The target is a lipoate--protein ligase from the Asgard group.

Target sequence: MKTARVRTKKGVIEVELLLSEGKIEQISLTGDFFVYPEDSLEQFENSLIGVPINKEALSEVIAAFYSKQQFLTPGITVEDWVTVIFQAANS

Starting antibody Fv (each chain numbered sequentially; binder residues are marked HC or LC, and unmarked residues are the target's): VH: QVQLQESGPGLVKPSETLSVTCTVSGGSIDDEAYLWGWIRQPPGKGLEWIGSIVPEESAVYNPSLKSRVTISVDTSKNQFSLKLSSVTAADTAVYYCARDANGYKWSFRSPQTKNENHWGQGTLVTVSS VL: DIQMTQSPSTLSASVGDSVTITCRASQSIKSNLAWYQQKPGKAPKLLIYKASNLASGVPSRFSGSGSGTEFTLTISSLQPDDFATYYCQQYFGFPRTFGQGTKLEIK

Co-folded model of the target and the binder:
């Protein structure tokens, strides 16, 4: 499992990442932040399974999740998630 | 201790826009990870959540009202406001503002639930010609 | 949308009685359920959050239980001040939704 941690405007996000053939096989998102509503984080993690590690693919999937779901993460941006995932993949 | 106070016109004509402002005191609207929301209650009826906003970021709205509702924040005045367009008599209600802190905080060691909810007194808005 | 159904709609009881109000969710909301008390002309007041946690300043005669889809609010040793309407509210998801309310009438 690869890991990375990024400071955000209001806290910290951390990822644990397992890759298979350059794609996300397992992902766990943790840190010190709020999520509204509670079940959205698990759904967000699930939406990332199978996504290849490149910034455009990650940004597209993550932005789509925010636009399609009522998903609020105060102080955390799409770029914050892309950064922490990309850093973990290259650790 | 945070306090919330609603203000706005008590009477709105049909087809016009209803506008209510919530003034927050005893705390800053943008210092924490709170949601700031609006709830309404038609006279003698139950409670309906309208929507909530994260200052300077985004809002979520009740799908039943989403096409007509906008919530905005003025951090310089420590206020947030509700606008509901194209009103009818069905929009007559007491309008409450509230701090919605029933969020879930993830921690590296132990997730914790916070409850720092507070409601304003409410203000009646009547839609009538 | 997660629908919240309260029962009963109206409940009559005497000072000193114990009463139970039930709230059912249309899908699991885990423990993300609040109970509110509302007196005429007043804003709702939080009693219970996370299904069973007593809010600050709320008398211990109020208690909550349940998880998943079924929840109860119990008020033991009713006082005259407990005459009010009670609402459950889920905060597991958006939209936030409330039960229809239970009016507790003191005989």

All structures and binding changes described here are computed from modelled interfaces, not measured.

The first candidate carries LC Phe94Val, replacing a CDR-L3 ring that rests against the target's Tyr36, Pro37, Gln70 and Leu72. Predicted binding is reduced. The valine only grazes Gln70 and is probably too short to span this largely nonpolar patch, so the starting design remains the template.

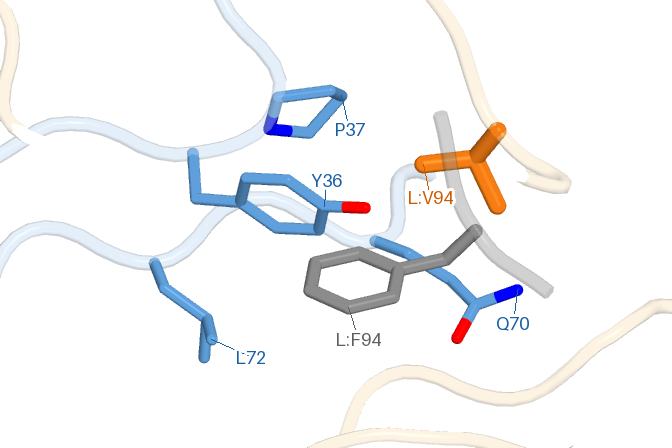
LC Phe94Val beside target Tyr36, Pro37, Gln70 and Leu72, with the old side chain gray, the new one orange and target residues blue. These views use one predicted model apiece and draw its polar contacts as dashes; the text goes by what most predictions agree on, which may be fewer bonds.

The next combines HC Ser58Asp, at a CDR-H2 position that merely brushes Leu72, with LC Phe94Ser at the same aromatic site. It ranks worse than the template. The aspartate stays peripheral, while the serine packs only against Gln70. Loss of the ring is again the likely cause, although it is not isolated here.

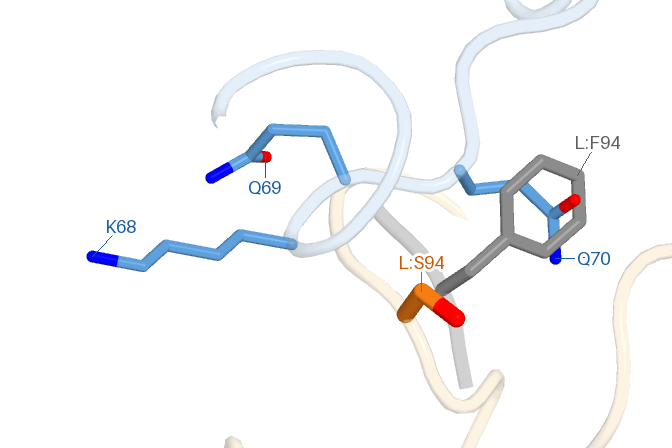
LC Phe94Ser near target Lys68, Gln69 and Gln70, with the old binder superposed on the new pose.

HC Tyr104Phe + LC Phe94Tyr alters both that ring and a CDR-H3 tyrosine that lies against Glu38 and forms a main-chain hydrogen bond with Val35. Predicted binding is essentially unchanged, and the template stays. Both residues keep their partners, suggesting that a hydroxyl matters little at either site.

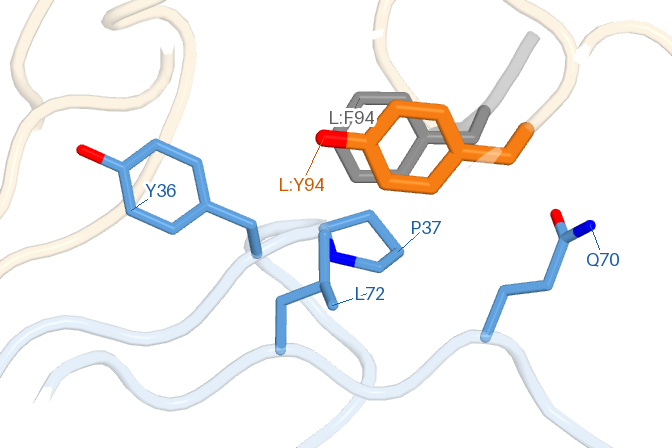
LC Phe94Tyr with target Tyr36, Pro37, Gln70 and Leu72.

LC Gly93Ala adds a methyl group to a CDR-L3 residue that skims Pro37. The candidate ranks level with the template and is not adopted. The alanine remains at the margin of the interface, where there seems to be room for it but little to gain.

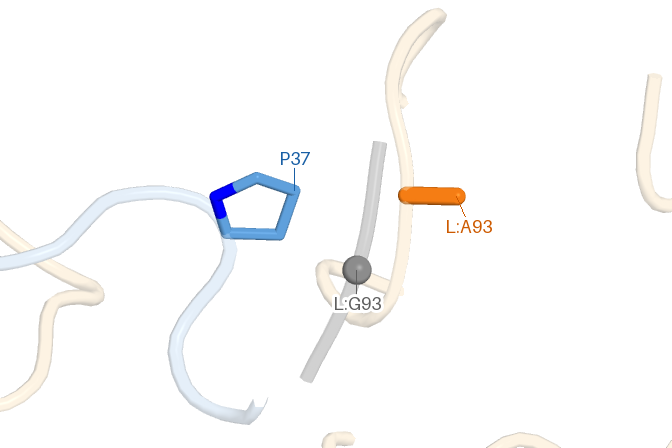
LC Gly93Ala next to target Pro37.

In CDR-H1, HC Glu32Ser + Leu35Thr replaces a glutamate with a backbone hydrogen bond to Lys10 and a leucine packed against Tyr36 and Leu72. The pair is predicted to impair binding. The serine now meets Phe34, Tyr36 and Pro74 instead of Lys10, and the threonine no longer reaches Leu72. The loop appears to shift, and either replacement could be responsible.

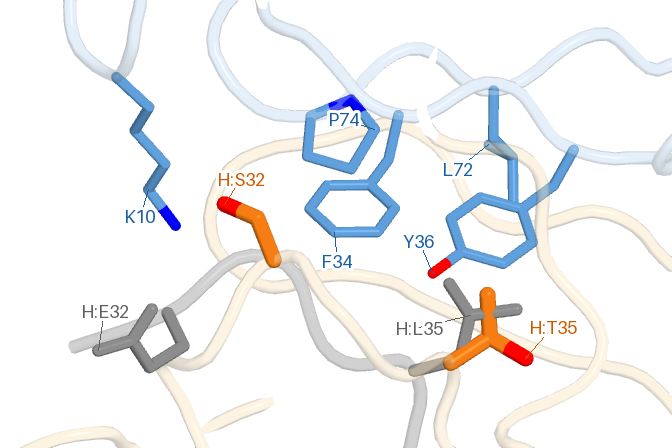
HC Glu32Ser + Leu35Thr among target Lys10, Phe34, Tyr36, Leu72 and Pro74.

HC Tyr104Leu + HC Trp106Val + LC Gly93Ala revisits the tyrosine on Glu38 and the glycine beside Pro37. It also removes a CDR-H3 tryptophan that covers Phe33, Val35 and Leu41 and pairs its backbone with Phe33. This candidate outperforms the template in silico and takes its place. HC Leu104 extends its packing to Leu41, HC Val106 sits against Thr30 and Phe33, and both retain their main-chain bonds. Smaller aliphatic side chains may fit better along this target strand. Since LC Gly93Ala was neutral alone, the HC pair probably supplies the gain, in unknown shares.

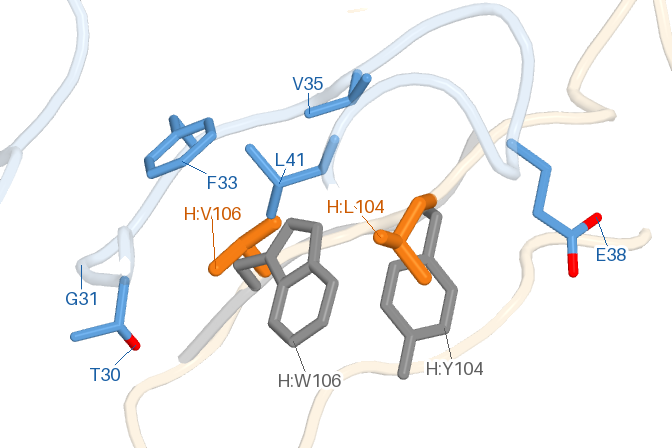
HC Trp106Val + Tyr104Leu with target Thr30, Gly31, Phe33, Val35, Glu38 and Leu41.

Also in CDR-H3, HC Ala101Asn + Gly103Ile + Phe108Pro changes two residues loosely adjoining Tyr36 and a phenylalanine that lies across Arg5, Val12, Glu14, Thr30 and Gly31, bonding to the Gly31 backbone. The combination is expected neither to help nor to hurt, so the template is kept. Yet the proline retains only a faint touch on Gly31, and neither of the other new residues makes a firm contact. The contacts do not explain this tolerance.

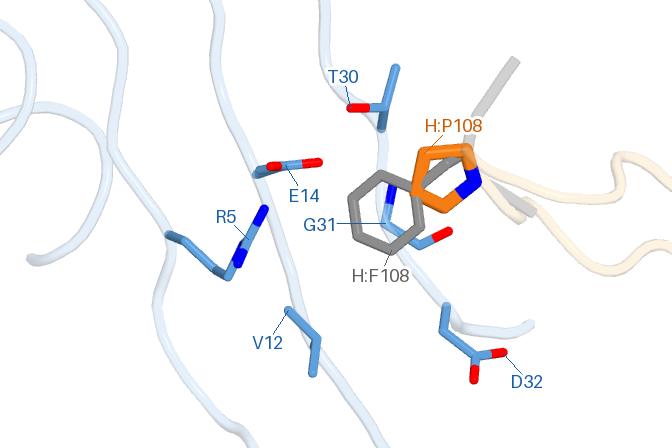
HC Phe108Pro near target Arg5, Val12, Glu14, Thr30, Gly31 and Asp32.

LC Ala93Tyr + Phe94Asn replaces the alanine bordering Pro37 and the ring on the Tyr36 and Leu72 patch. Predicted binding falls. The tyrosine finds Gln69, while the asparagine has only glancing contact with Gln69 and Gln70. A ring at the neighbouring position apparently cannot stand in for the one removed.

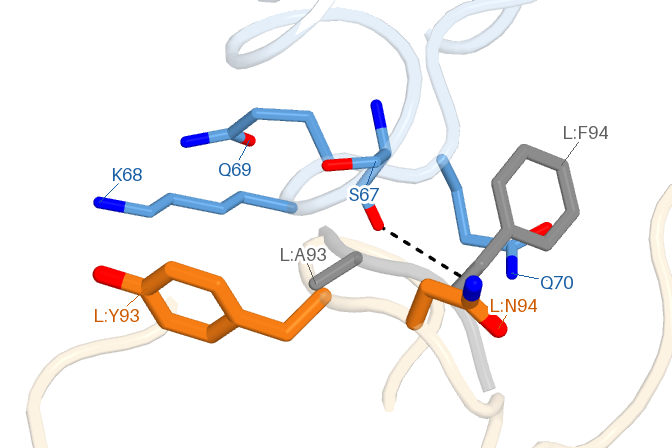
LC Phe94Asn + Ala93Tyr near target Ser67, Lys68, Gln69 and Gln70, with the old binder superposed on the new pose.

HC Leu104Tyr + LC Lys30Arg restores tyrosine where leucine packs against Glu38 and Leu41, and changes a CDR-L1 lysine at the fringe of Asp39 and Glu42. The candidate underperforms in silico. The arginine forms salt bridges with both acids, but the tyrosine lacks the Leu41 contact. Exposed salt bridges often contribute little, and these may not repay the lost packing.

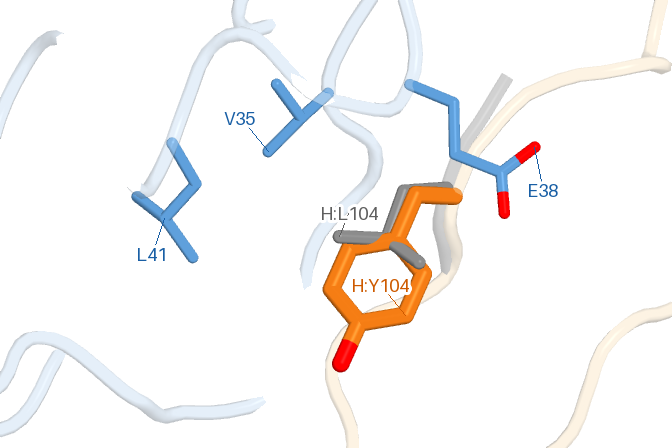
HC Leu104Tyr with target Val35, Glu38 and Leu41.

HC Val54Gly + HC Leu104Phe + LC Tyr91Trp involves a CDR-H2 valine on Pro74, the same leucine, and a CDR-L3 tyrosine lightly touching Pro37 and Glu38. It ranks far worse. The glycine has no stable contact, the phenylalanine misses Leu41, and the tryptophan only brushes Glu38. HC Ala33 and HC Glu57 also leave Pro74, and the latter loses its hydrogen bond to Gly75. A weakened hold on this target loop plausibly contributes, though no single replacement can be blamed.

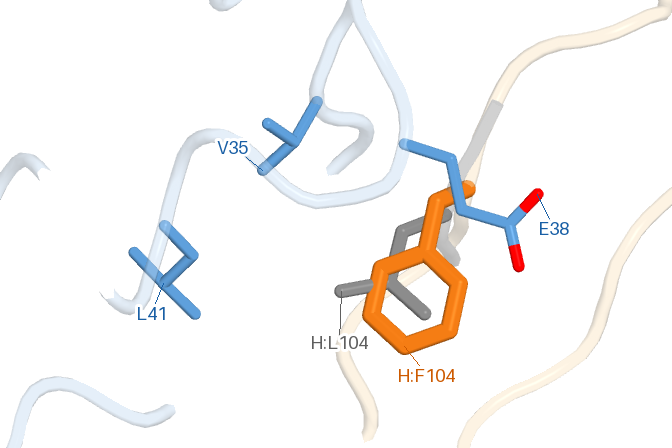
HC Leu104Phe with target Val35, Glu38 and Leu41.

Next comes HC Ala33Val + HC Glu57Leu + LC Phe94Leu. The CDR-H1 alanine nestles against Phe34 and Pro74 with a backbone hydrogen bond to Tyr36, the CDR-H2 glutamate engages Pro74 and the Gly75 backbone, and the phenylalanine occupies its usual patch. Predicted binding is sharply reduced. The valine reaches Lys10 and HC Leu57 reaches Leu72, but both hydrogen bonds disappear, and LC Leu94 misses Pro37 and Leu72. The added nonpolar contact seems a poor exchange for these losses.

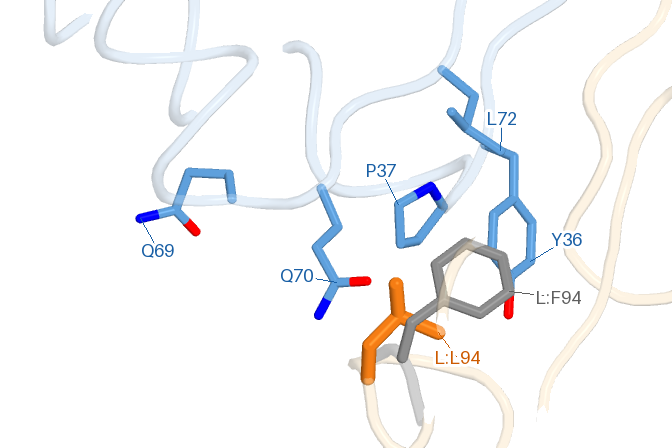
LC Phe94Leu with target Tyr36, Pro37, Gln69, Gln70 and Leu72.

HC Ala33Ile changes only the alanine set against Phe34, Pro74 and Tyr36. This replacement is expected to hurt. Isoleucine adds packing on Lys10 but loses the bond to Tyr36, while HC Glu32 slips off Phe34. The site is probably too tight for a branched side chain.

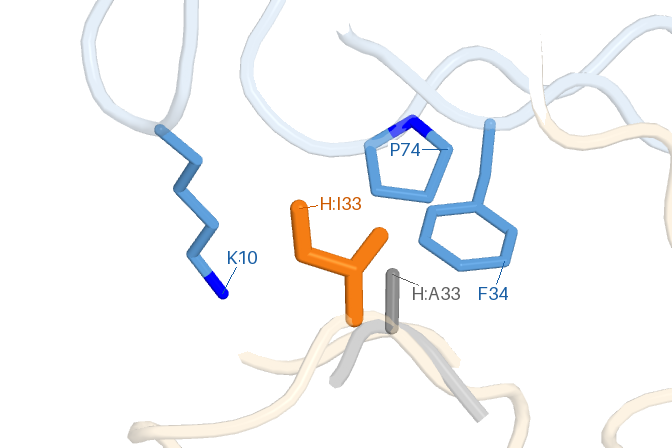
HC Ala33Ile among target Lys10, Phe34 and Pro74.

HC Ala33Val + LC Asn32Arg changes that alanine together with a CDR-L1 asparagine hydrogen-bonded to Asp39. The result ranks below the template. The arginine bridges to Glu38 and Asp39, but LC Lys50 loses its own salt bridge to Glu38. The valine keeps the Tyr36 bond this time, although HC Glu32 again leaves Phe34. Crowding in CDR-H1 and competition for Glu38 are both possible causes.

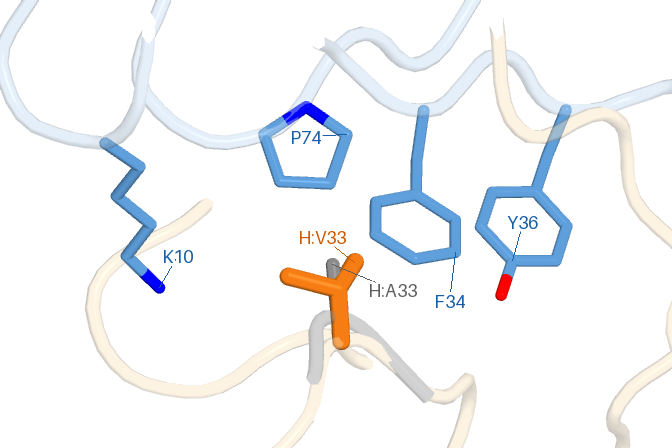
HC Ala33Val with target Lys10, Phe34, Tyr36 and Pro74.

HC Ala59Thr + Thr113Ser pairs a CDR-H2 position with no lasting target contact and a CDR-H3 threonine resting on Glu38. Predicted binding is improved, and this becomes the template. The serine hydrogen-bonds to Glu38, whereas HC Thr59 stays clear of the target; elsewhere, HC Leu35 regains Leu72. A small hydroxyl donor suits a carboxylate, but an indirect effect of HC Thr59 cannot be excluded.

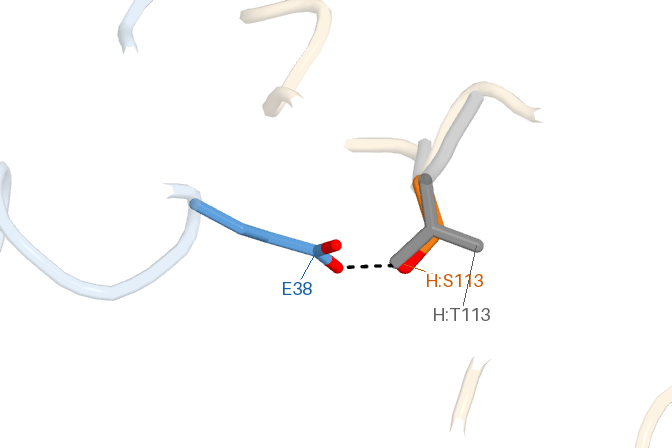
HC Thr113Ser beside target Glu38.

HC Pro111Arg replaces a CDR-H3 proline that makes no steady contact with the target. It is predicted to improve binding greatly and is carried forward. The arginine packs against Leu41, forms a salt bridge with Glu45 and hydrogen-bonds to the Leu29 backbone. Its long aliphatic stem and charged tip probably match this mixed nonpolar and acidic site, extending the interface without displacing an existing contact.

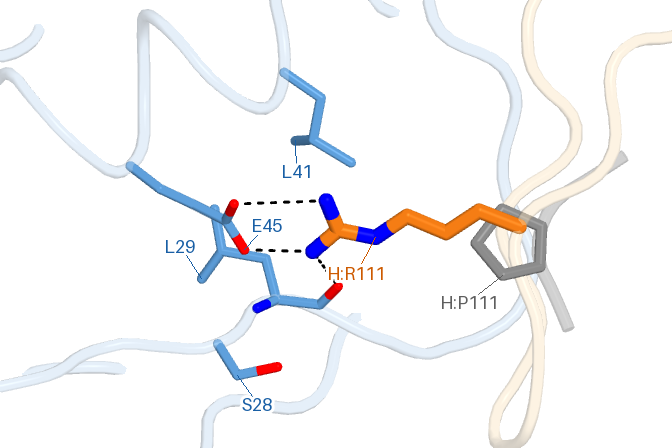
HC Pro111Arg with target Ser28, Leu29, Leu41 and Glu45.

This last candidate is the best overall and ranks far above the starting design, with a confidently predicted interface. It carries HC Ala59Thr + Tyr104Leu + Trp106Val + Pro111Arg + Thr113Ser and LC Gly93Ala.

Final sequence: VH: QVQLQESGPGLVKPSETLSVTCTVSGGSIDDEAYLWGWIRQPPGKGLEWIGSIVPEESTVYNPSLKSRVTISVDTSKNQFSLKLSSVTAADTAVYYCARDANGLKVSFRSRQSKNENHWGQGTLVTVSS VL: DIQMTQSPSTLSASVGDSVTITCRASQSIKSNLAWYQQKPGKAPKLLIYKASNLASGVPSRFSGSGSGTEFTLTISSLQPDDFATYYCQQYFAFPRTFGQGTKLEIK

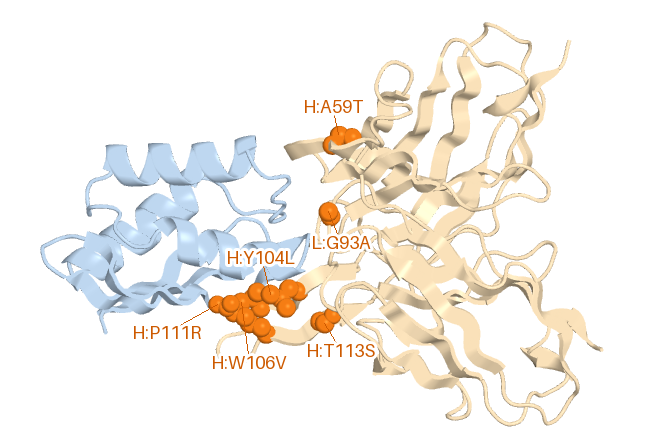
The whole final complex, with the target pale blue, the binder pale orange and the side chains that differ from the start as orange spheres.

The predictions favor a CDR-H3 that pairs its backbone with the target's Gly31, Phe33 and Val35 and presents modest aliphatic side chains, HC Leu104 and HC Val106, toward Leu41 and Phe33. The clearest gain comes from arginine at HC 111, spanning Leu29, Leu41 and Glu45, and serine at HC 113 appears to suit Glu38. LC 94 needs an aromatic ring, phenylalanine or tyrosine, over Tyr36, Pro37, Gln70 and Leu72. HC 33 is best left as alanine, and the contacts of HC Leu35, HC Val54 and HC Glu57 around Leu72, Pro74 and Gly75 seem worth preserving, while the ring at HC 108 may be dispensable. The computed rankings discourage branched residues at HC 33, nonaromatic ones at LC 94 and a return to a ring at HC 104. They also give no support to adding CDR-L1 arginines merely to make salt bridges with Glu38, Asp39 or Glu42.